Designing a minibinder against a bacterial archease

The target is an archease from a Deltaproteobacteria bacterium, and the sequence used may be one domain of the protein. Archeases are known as partners of the RNA ligase RtcB.

Target sequence: MGYRLRDHTADVAIEVWGKDLPELFSEAAVALFSVIGEIERVEAKEERRIEAEGQGLEGVLVSWLNELLFIHDVEGMLFSRFGVKEVGDRWLRGWARGEVFDPERHVVLTPVKAVTYHGLYVKEEDGLWWAQVILDV

The site centres on a target helix that presents G59, V62, S63, N66, E67, F70, I71, D73, V74 and E75. Around it lie E51, K113 and A114 on strands, and G54, Q55, G76 and Y117 in loops. The binder is a helical protein of 91 residues.

Starting binder: MSVVEEFRERSRESGALDEPERERFERVLERFERLTERLEREPVPEELLEKYERVLELLEGEYASYEEQVEALKEEMREMQRIHDRLEQER

The two are predicted to dock like this:
Amino acid sequence: MGYRLRDHTADVAIEVWGKDLPELFSEAAVALFSVIGEIERVEAKEERRIEAEGQGLEGVLVSWLNELLFIHDVEGMLFSRFGVKEVGDRWLRGWARGEVFDPERHVVLTPVKAVTYHGLYVKEEDGLWWAQVILDV
Amino acid sequence: MSVVEEFRERSRESGALDEPERERFERVLERFERLTERLEREPVPEELLEKYERVLELLEGEYASYEEQVEALKEEMREMQRIHDRLEQER
Repeated sequence: MGYRLRDHTADVAIEVWGKDLPELFSEAAVALFSVIGEIERVEAKEERRIEAEGQGLEGVLVSWLNELLFIHDVEGMLFSRFGVKEVGDRWLRGWARGEVFDPERHVVLTPVKAVTYHGLYVKEEDGLWWAQVILDV
Repeated sequence: MSVVEEFRERSRESGALDEPERERFERVLERFERLTERLEREPVPEELLEKYERVLELLEGEYASYEEQVEALKEEMREMQRIHDRLEQER
């Protein structure tokens, strides 16, 4: 006896690219927070250090984005700048900069519930790195 | 009424948190509720059940301050998220 959790049907897909993995991962974070809100209105006042672990580049990417989303959810921050210092197929170290949500200056356009493994890929093709991430909204 | 909703109501009635602290605490509770919806929908590994039970213990525990309670909840929920991500990758 039992039941199974299912993905929601209201999803947003983001596709990003960069010249290397640090740029790819940074662009993925920019995309996530551009879905959430108006990233150009977010000042990079405060920094959070990010450490993420995963299996393979896809796992590390999901972990990176979900750590950022976790901080957004529980600390009420929006982020607008990102940096990845080290990234590999098991581990990432980076940072994000932003500020606490201010209802007079900021808006959340699309709340994101989770970063998912559905349709996820990270690949190198045509001299660039590419990734797709599907967000549960 | 769920355990989380009962706790949410007790937290509001206590008046121990200022508005920014209450909003932060509410965000933690909302994230916990989303994670527990998964636990109610399918058989879950013992690892997730242990963390779920740990979070319930933290919600019911006594702390010197709500800030300490919130930080403890965040750490356990971060661990729950990491376990969830690993298990989703393995599916």

The binder meets this site with two helices. From helix 2, R31 and R34 form salt bridges with target D73, while R27 and V28 rest near the end of the target helix. From helix 4, R78 and R82 pair with target E67, and D85, E88 and Q89 reach toward target Y117. Target F70 is touched by binder R31, M77 and R78.

All structures and effects here are computational: a prediction of the interface, not an experiment, decides each outcome. Each mutant is made from the best design so far, called the reference, and compared with it. Edits always name binder residues.

T36V ranks about the same as the starting design, which remains the reference. Neither threonine nor the similarly shaped valine keeps in contact with the target from this helix 2 position. Elsewhere, binder K74 gains a salt bridge to target E75, while binder R27, V28 and R34 lose some packing, with no clear net effect.

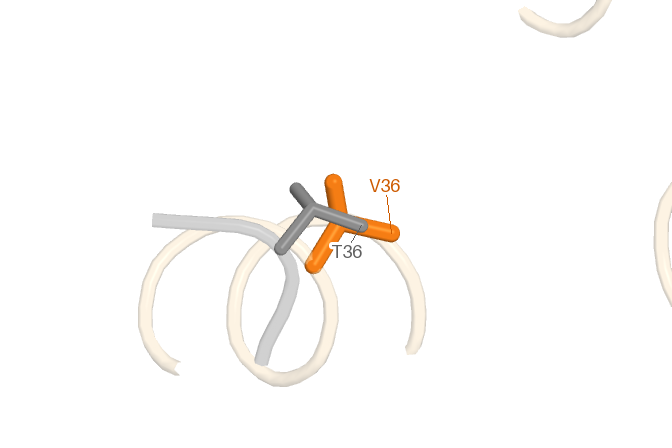
T36V, with the old side chain in gray and the new one in orange; target residues, blue in these close-ups, are too distant to appear here. Only one of the repeated predictions is pictured each time, with dashes for its possible hydrogen bonds; only those that persist from model to model count as bonds in the text.

With R31M, computed binding goes down sharply, and the edit is dropped. The arginine on helix 2 lies against target F70 and pairs with target D73. The mutant cannot be placed reliably on the target, so its contacts are unknown. Methionine keeps a long greasy chain but lacks arginine's flat, polar end, which may suit a spot between an aromatic ring and an acid.

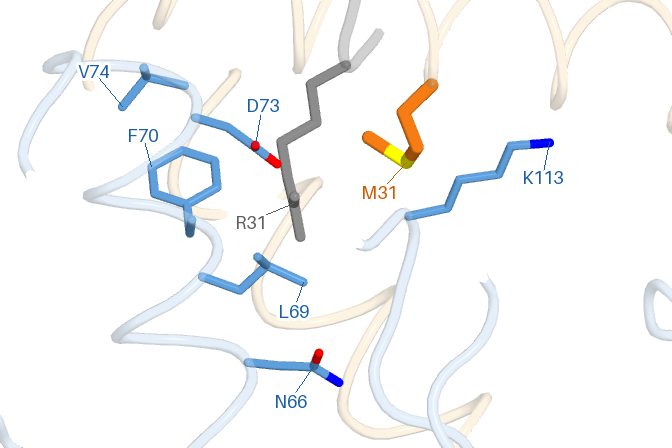
R31M overlaid on the reference pose, with target N66, L69, F70, D73, V74 and K113.

Q89A ranks worse and is set aside. Near the end of helix 4, glutamine hydrogen-bonds to the backbone of target Q55 and lies against Q55 and Y117. Alanine has neither the reach nor the amide for this, and the mutant's position becomes uncertain. The glutamine probably helps fasten this end of the binder.

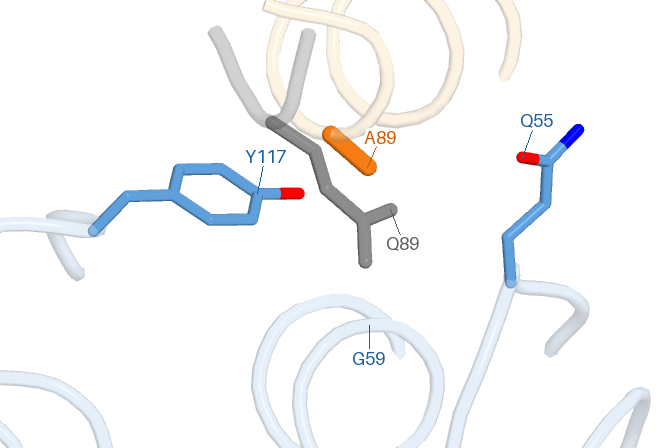
Q89A beside target Q55, G59 and Y117.

Computed binding also goes down with R27W, so the reference stands. The arginine on helix 2 rests against target D73 and G76, and with tryptophan no dependable arrangement emerges. A bulky, rigid ring may fit the end of the target helix less well than a flexible, positive chain.

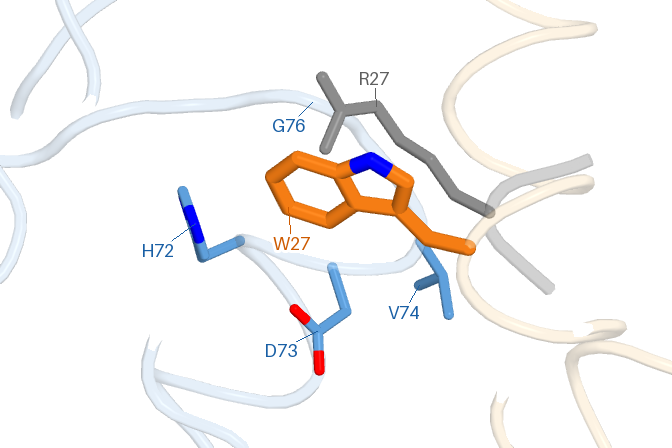
R27W overlaid on the reference pose, near target H72, D73, V74 and G76.

R78Y ranks far worse and is discarded. From helix 4, arginine both forms a salt bridge with target E67 and leans on target F70. Tyrosine could in principle meet the ring, but it brings no positive charge and places its polar group differently. The predicted complex is unreliable, so a poorer match to E67 is only an inference.

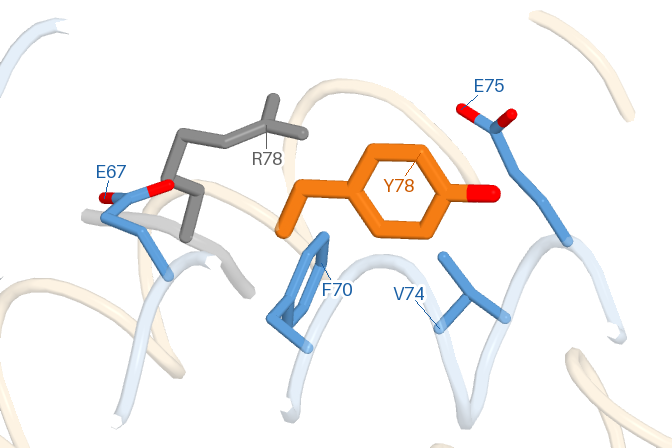
R78Y overlaid on the reference pose, with target E67, F70, V74 and E75.

R24N sends computed binding far down, and arginine stays. This helix 2 residue only grazes target V74 and E75, yet the asparagine mutant has no well-defined placement. Such light contact does not explain so large a loss. Longer-range attraction to the acidic target surface is one possibility.

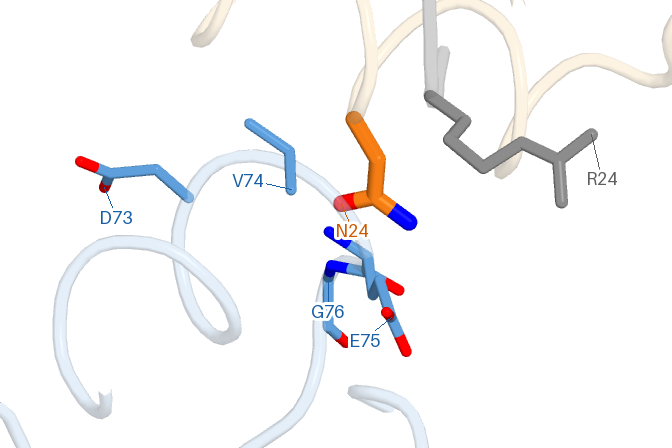
R24N overlaid on the reference pose, near target D73, V74, E75 and G76.

M77L ranks better and becomes the reference. Methionine on helix 4 sits against target F70, whereas leucine merely brushes it in this model. The binder shifts, and its Q89 gains hydrogen bonds to target S63 and the backbone of target G59, against which it also rests. Leucine is still hydrophobic but shorter and branched, and may let the helix settle more favorably. An edit can thus alter contacts several turns away.

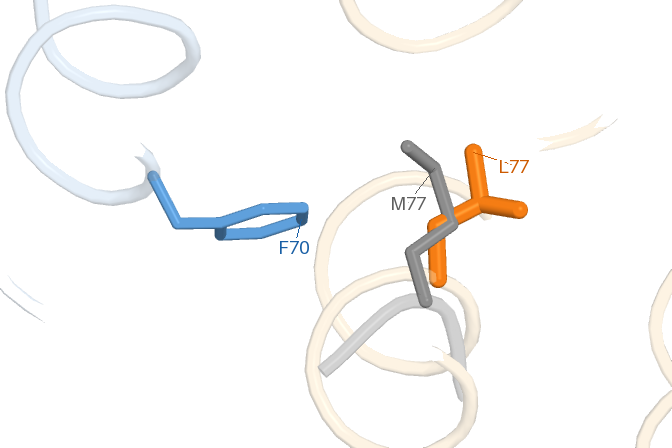
M77L next to target F70.

Against this reference, D85N ranks worse and is not kept. Aspartate and asparagine both hydrogen-bond from helix 4 to target N66, so the direct contact does not explain the difference. Elsewhere, binder K74 loses a hydrogen bond to the backbone of target V74. The negative charge may matter, perhaps by steadying the binder's own nearby arginines.

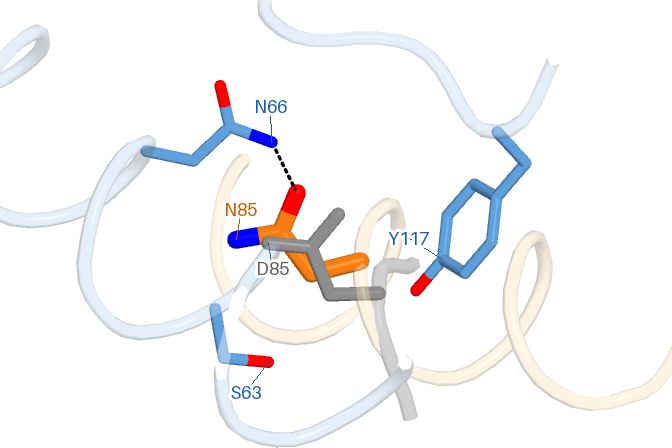
D85N with target S63, N66 and Y117.

With P20E+F25M, computed binding goes up, and both edits enter the reference. Neither helix 2 position holds a lasting contact with the target, before or after. However, binder R27 now rests on target V74 and G76, and binder R31 on target V74, while binder K74 loses its backbone hydrogen bond and binder Q89 lets go of target G59. The edits may adjust how helix 2 sits, but neither is tested alone, so the credit cannot be divided.

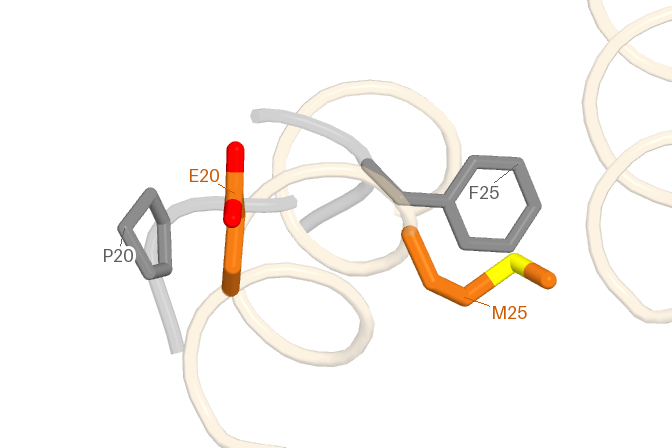
P20E+F25M, with the earlier binder overlaid on the new pose and no target residue near enough to draw.

L77A+D85E ranks far worse, and both edits are dropped. In the reference, L77 now sits against target F70, and D85 touches and hydrogen-bonds to target N66. The mutant gives no trustworthy complex. Alanine may leave a gap beside the ring, and the longer glutamate may overshoot its partner. Either or both could be responsible.

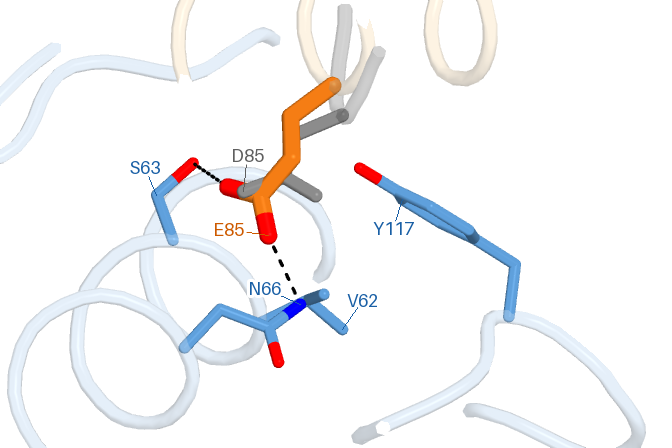
The D85E edit of this mutant, with target V62, S63, N66 and Y117.

Computed binding goes down steeply with R27V+R34N, leaving the reference unchanged. R27 lies along target V74 and G76, and R34 forms a salt bridge with target D73. With both shortened and neutralized, the binder's placement is uncertain. Helix 2 probably needs reach and positive charge here, although the pair does not show which arginine matters more.

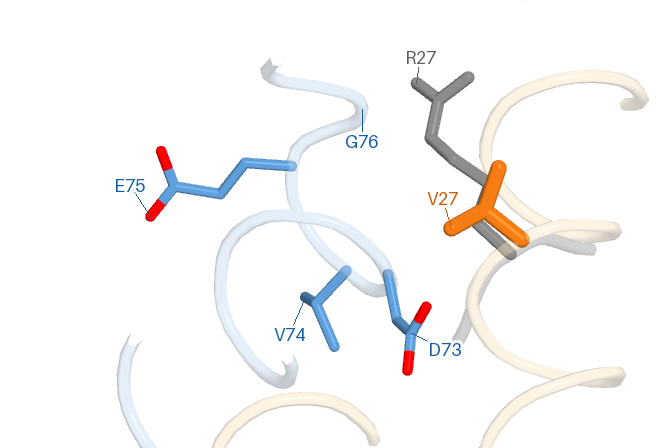
The R27V edit of this mutant, with target D73, V74, E75 and G76.

R31Y ranks far better and is carried forward. Tyrosine keeps the arginine's packing against target F70, D73 and V74, but gives up the salt bridge with D73. That bridge is therefore dispensable in this design, where binder R34 also serves D73. A broad, rigid ring probably covers F70 and V74 well, with a hydroxyl that tolerates a polar neighbor. Methionine, which fares badly here in the starting design, suggests that hydrophobicity alone is not enough.

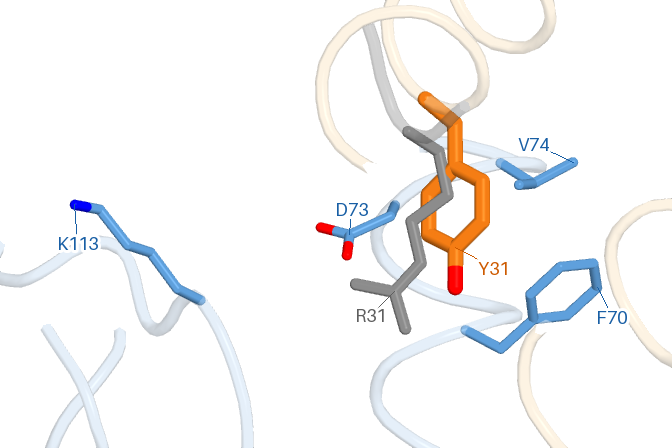
R31Y among target F70, D73, V74 and K113.

R78M ranks far worse, so arginine is retained. Methionine still touches target F70, but the salt bridge to target E67 disappears and the binder shifts. Together with R78Y, this suggests that position 78 needs a suitable partner for E67 as well as contact with the ring. Losing a salt bridge can have very different consequences at different positions.

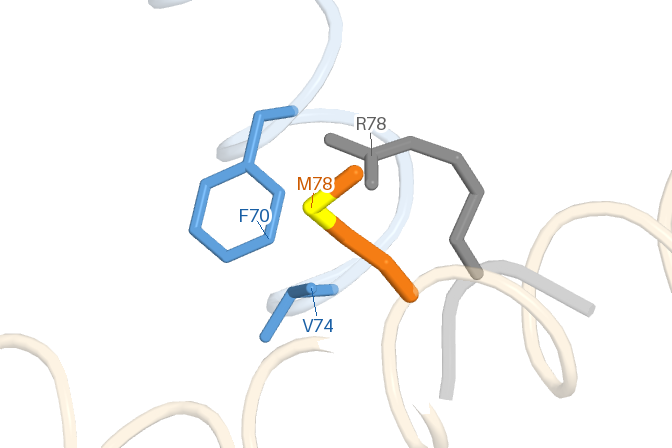
R78M with target F70 and V74, the earlier binder overlaid on the new pose.

V70L raises computed binding and joins the reference. Neither valine nor leucine at this position on binder helix 4 stays in touch with the target, so interface contacts do not explain the gain. Leucine generally favors helices more than valine does, and it may steady the binder itself.

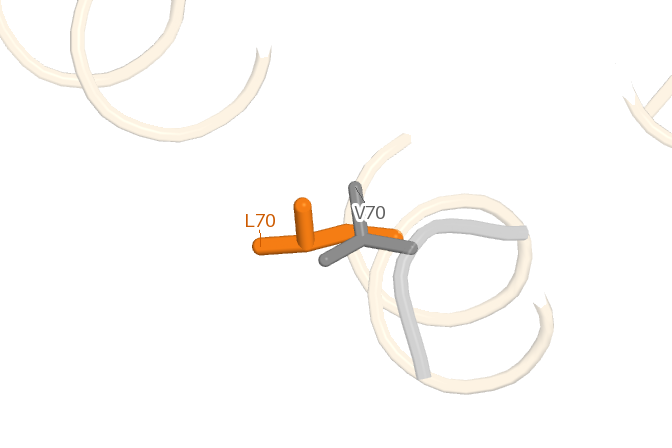
V70L, with no target residue close enough to be drawn.

With L77K, computed binding goes far down, and leucine remains. Leucine lies against target F70, while the lysine mutant cannot be positioned with confidence. Putting a charge into this hydrophobic contact is probably costly, even with target acids in the neighborhood.

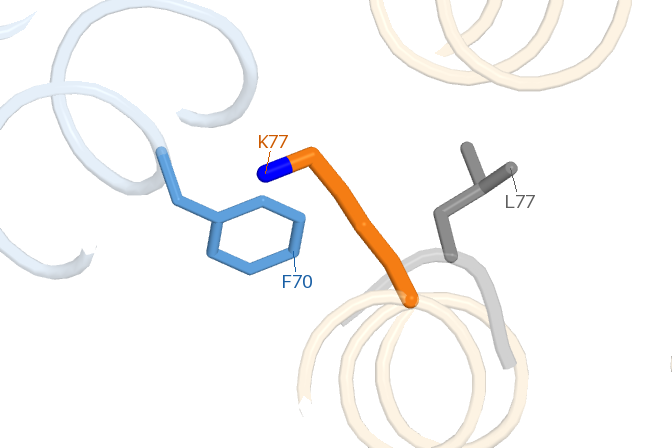
L77K next to target F70.

R78H+R82K ranks about level with the reference, which is kept. Both helix 4 arginines form salt bridges with target E67. In the mutant, H78 hydrogen-bonds to E67 and rests against both E67 and F70, while K82 only skims E67. Binder D85 also loses a hydrogen bond to target Y117. Histidine seems to perform both jobs of position 78, so a well-placed hydrogen bond may stand in for the salt bridge, at least alongside K82.

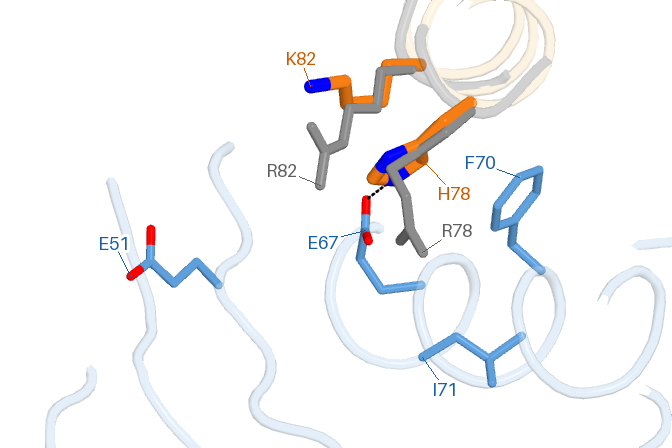
R78H+R82K with target E51, E67, F70 and I71.

The best design overall carries P20E+F25M+R31Y+V70L+M77L. It ranks far better than the start, and its interface is predicted with confidence.

Final binder: MSVVEEFRERSRESGALDEEERERMERVLEYFERLTERLEREPVPEELLEKYERVLELLEGEYASYEEQLEALKEELREMQRIHDRLEQER

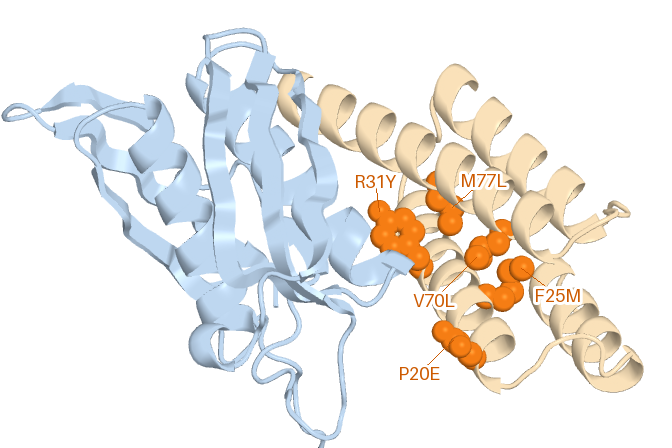
The final complex, with the target in pale blue, the binder in pale orange and the side chains that differ from the start as orange spheres.

The predictions favor a binder that covers target F70 and V74 and supplies polar partners to the surrounding acids. At the centre, they favor tyrosine at binder position 31 and leucine at 77, with binder Q81 also touching F70. Position 78 appears to need a side chain that lies on F70 while bonding to target E67, either arginine or, in the pairing tested, histidine. Around this centre, binder R82 pairs with target E67, binder R34 with target D73 and binder K74 with target E75. Long, positive side chains are favored at binder positions 24 and 27.

At the other end, the predictions favor keeping binder D85, which hydrogen-bonds to target Y117 in the final model, and binder Q89, which bonds to the backbone of target Q55 and joins binder E88 against Y117. They disfavor methionine at 31, lysine at 77, methionine or tyrosine at 78, tryptophan at 27, asparagine at 24 or 85, and alanine at 89, as well as the pairs L77A+D85E and R27V+R34N. Away from the target, they favor leucine at binder position 70 and the pair E20 and M25, plausibly for how these support the helices that carry the interface.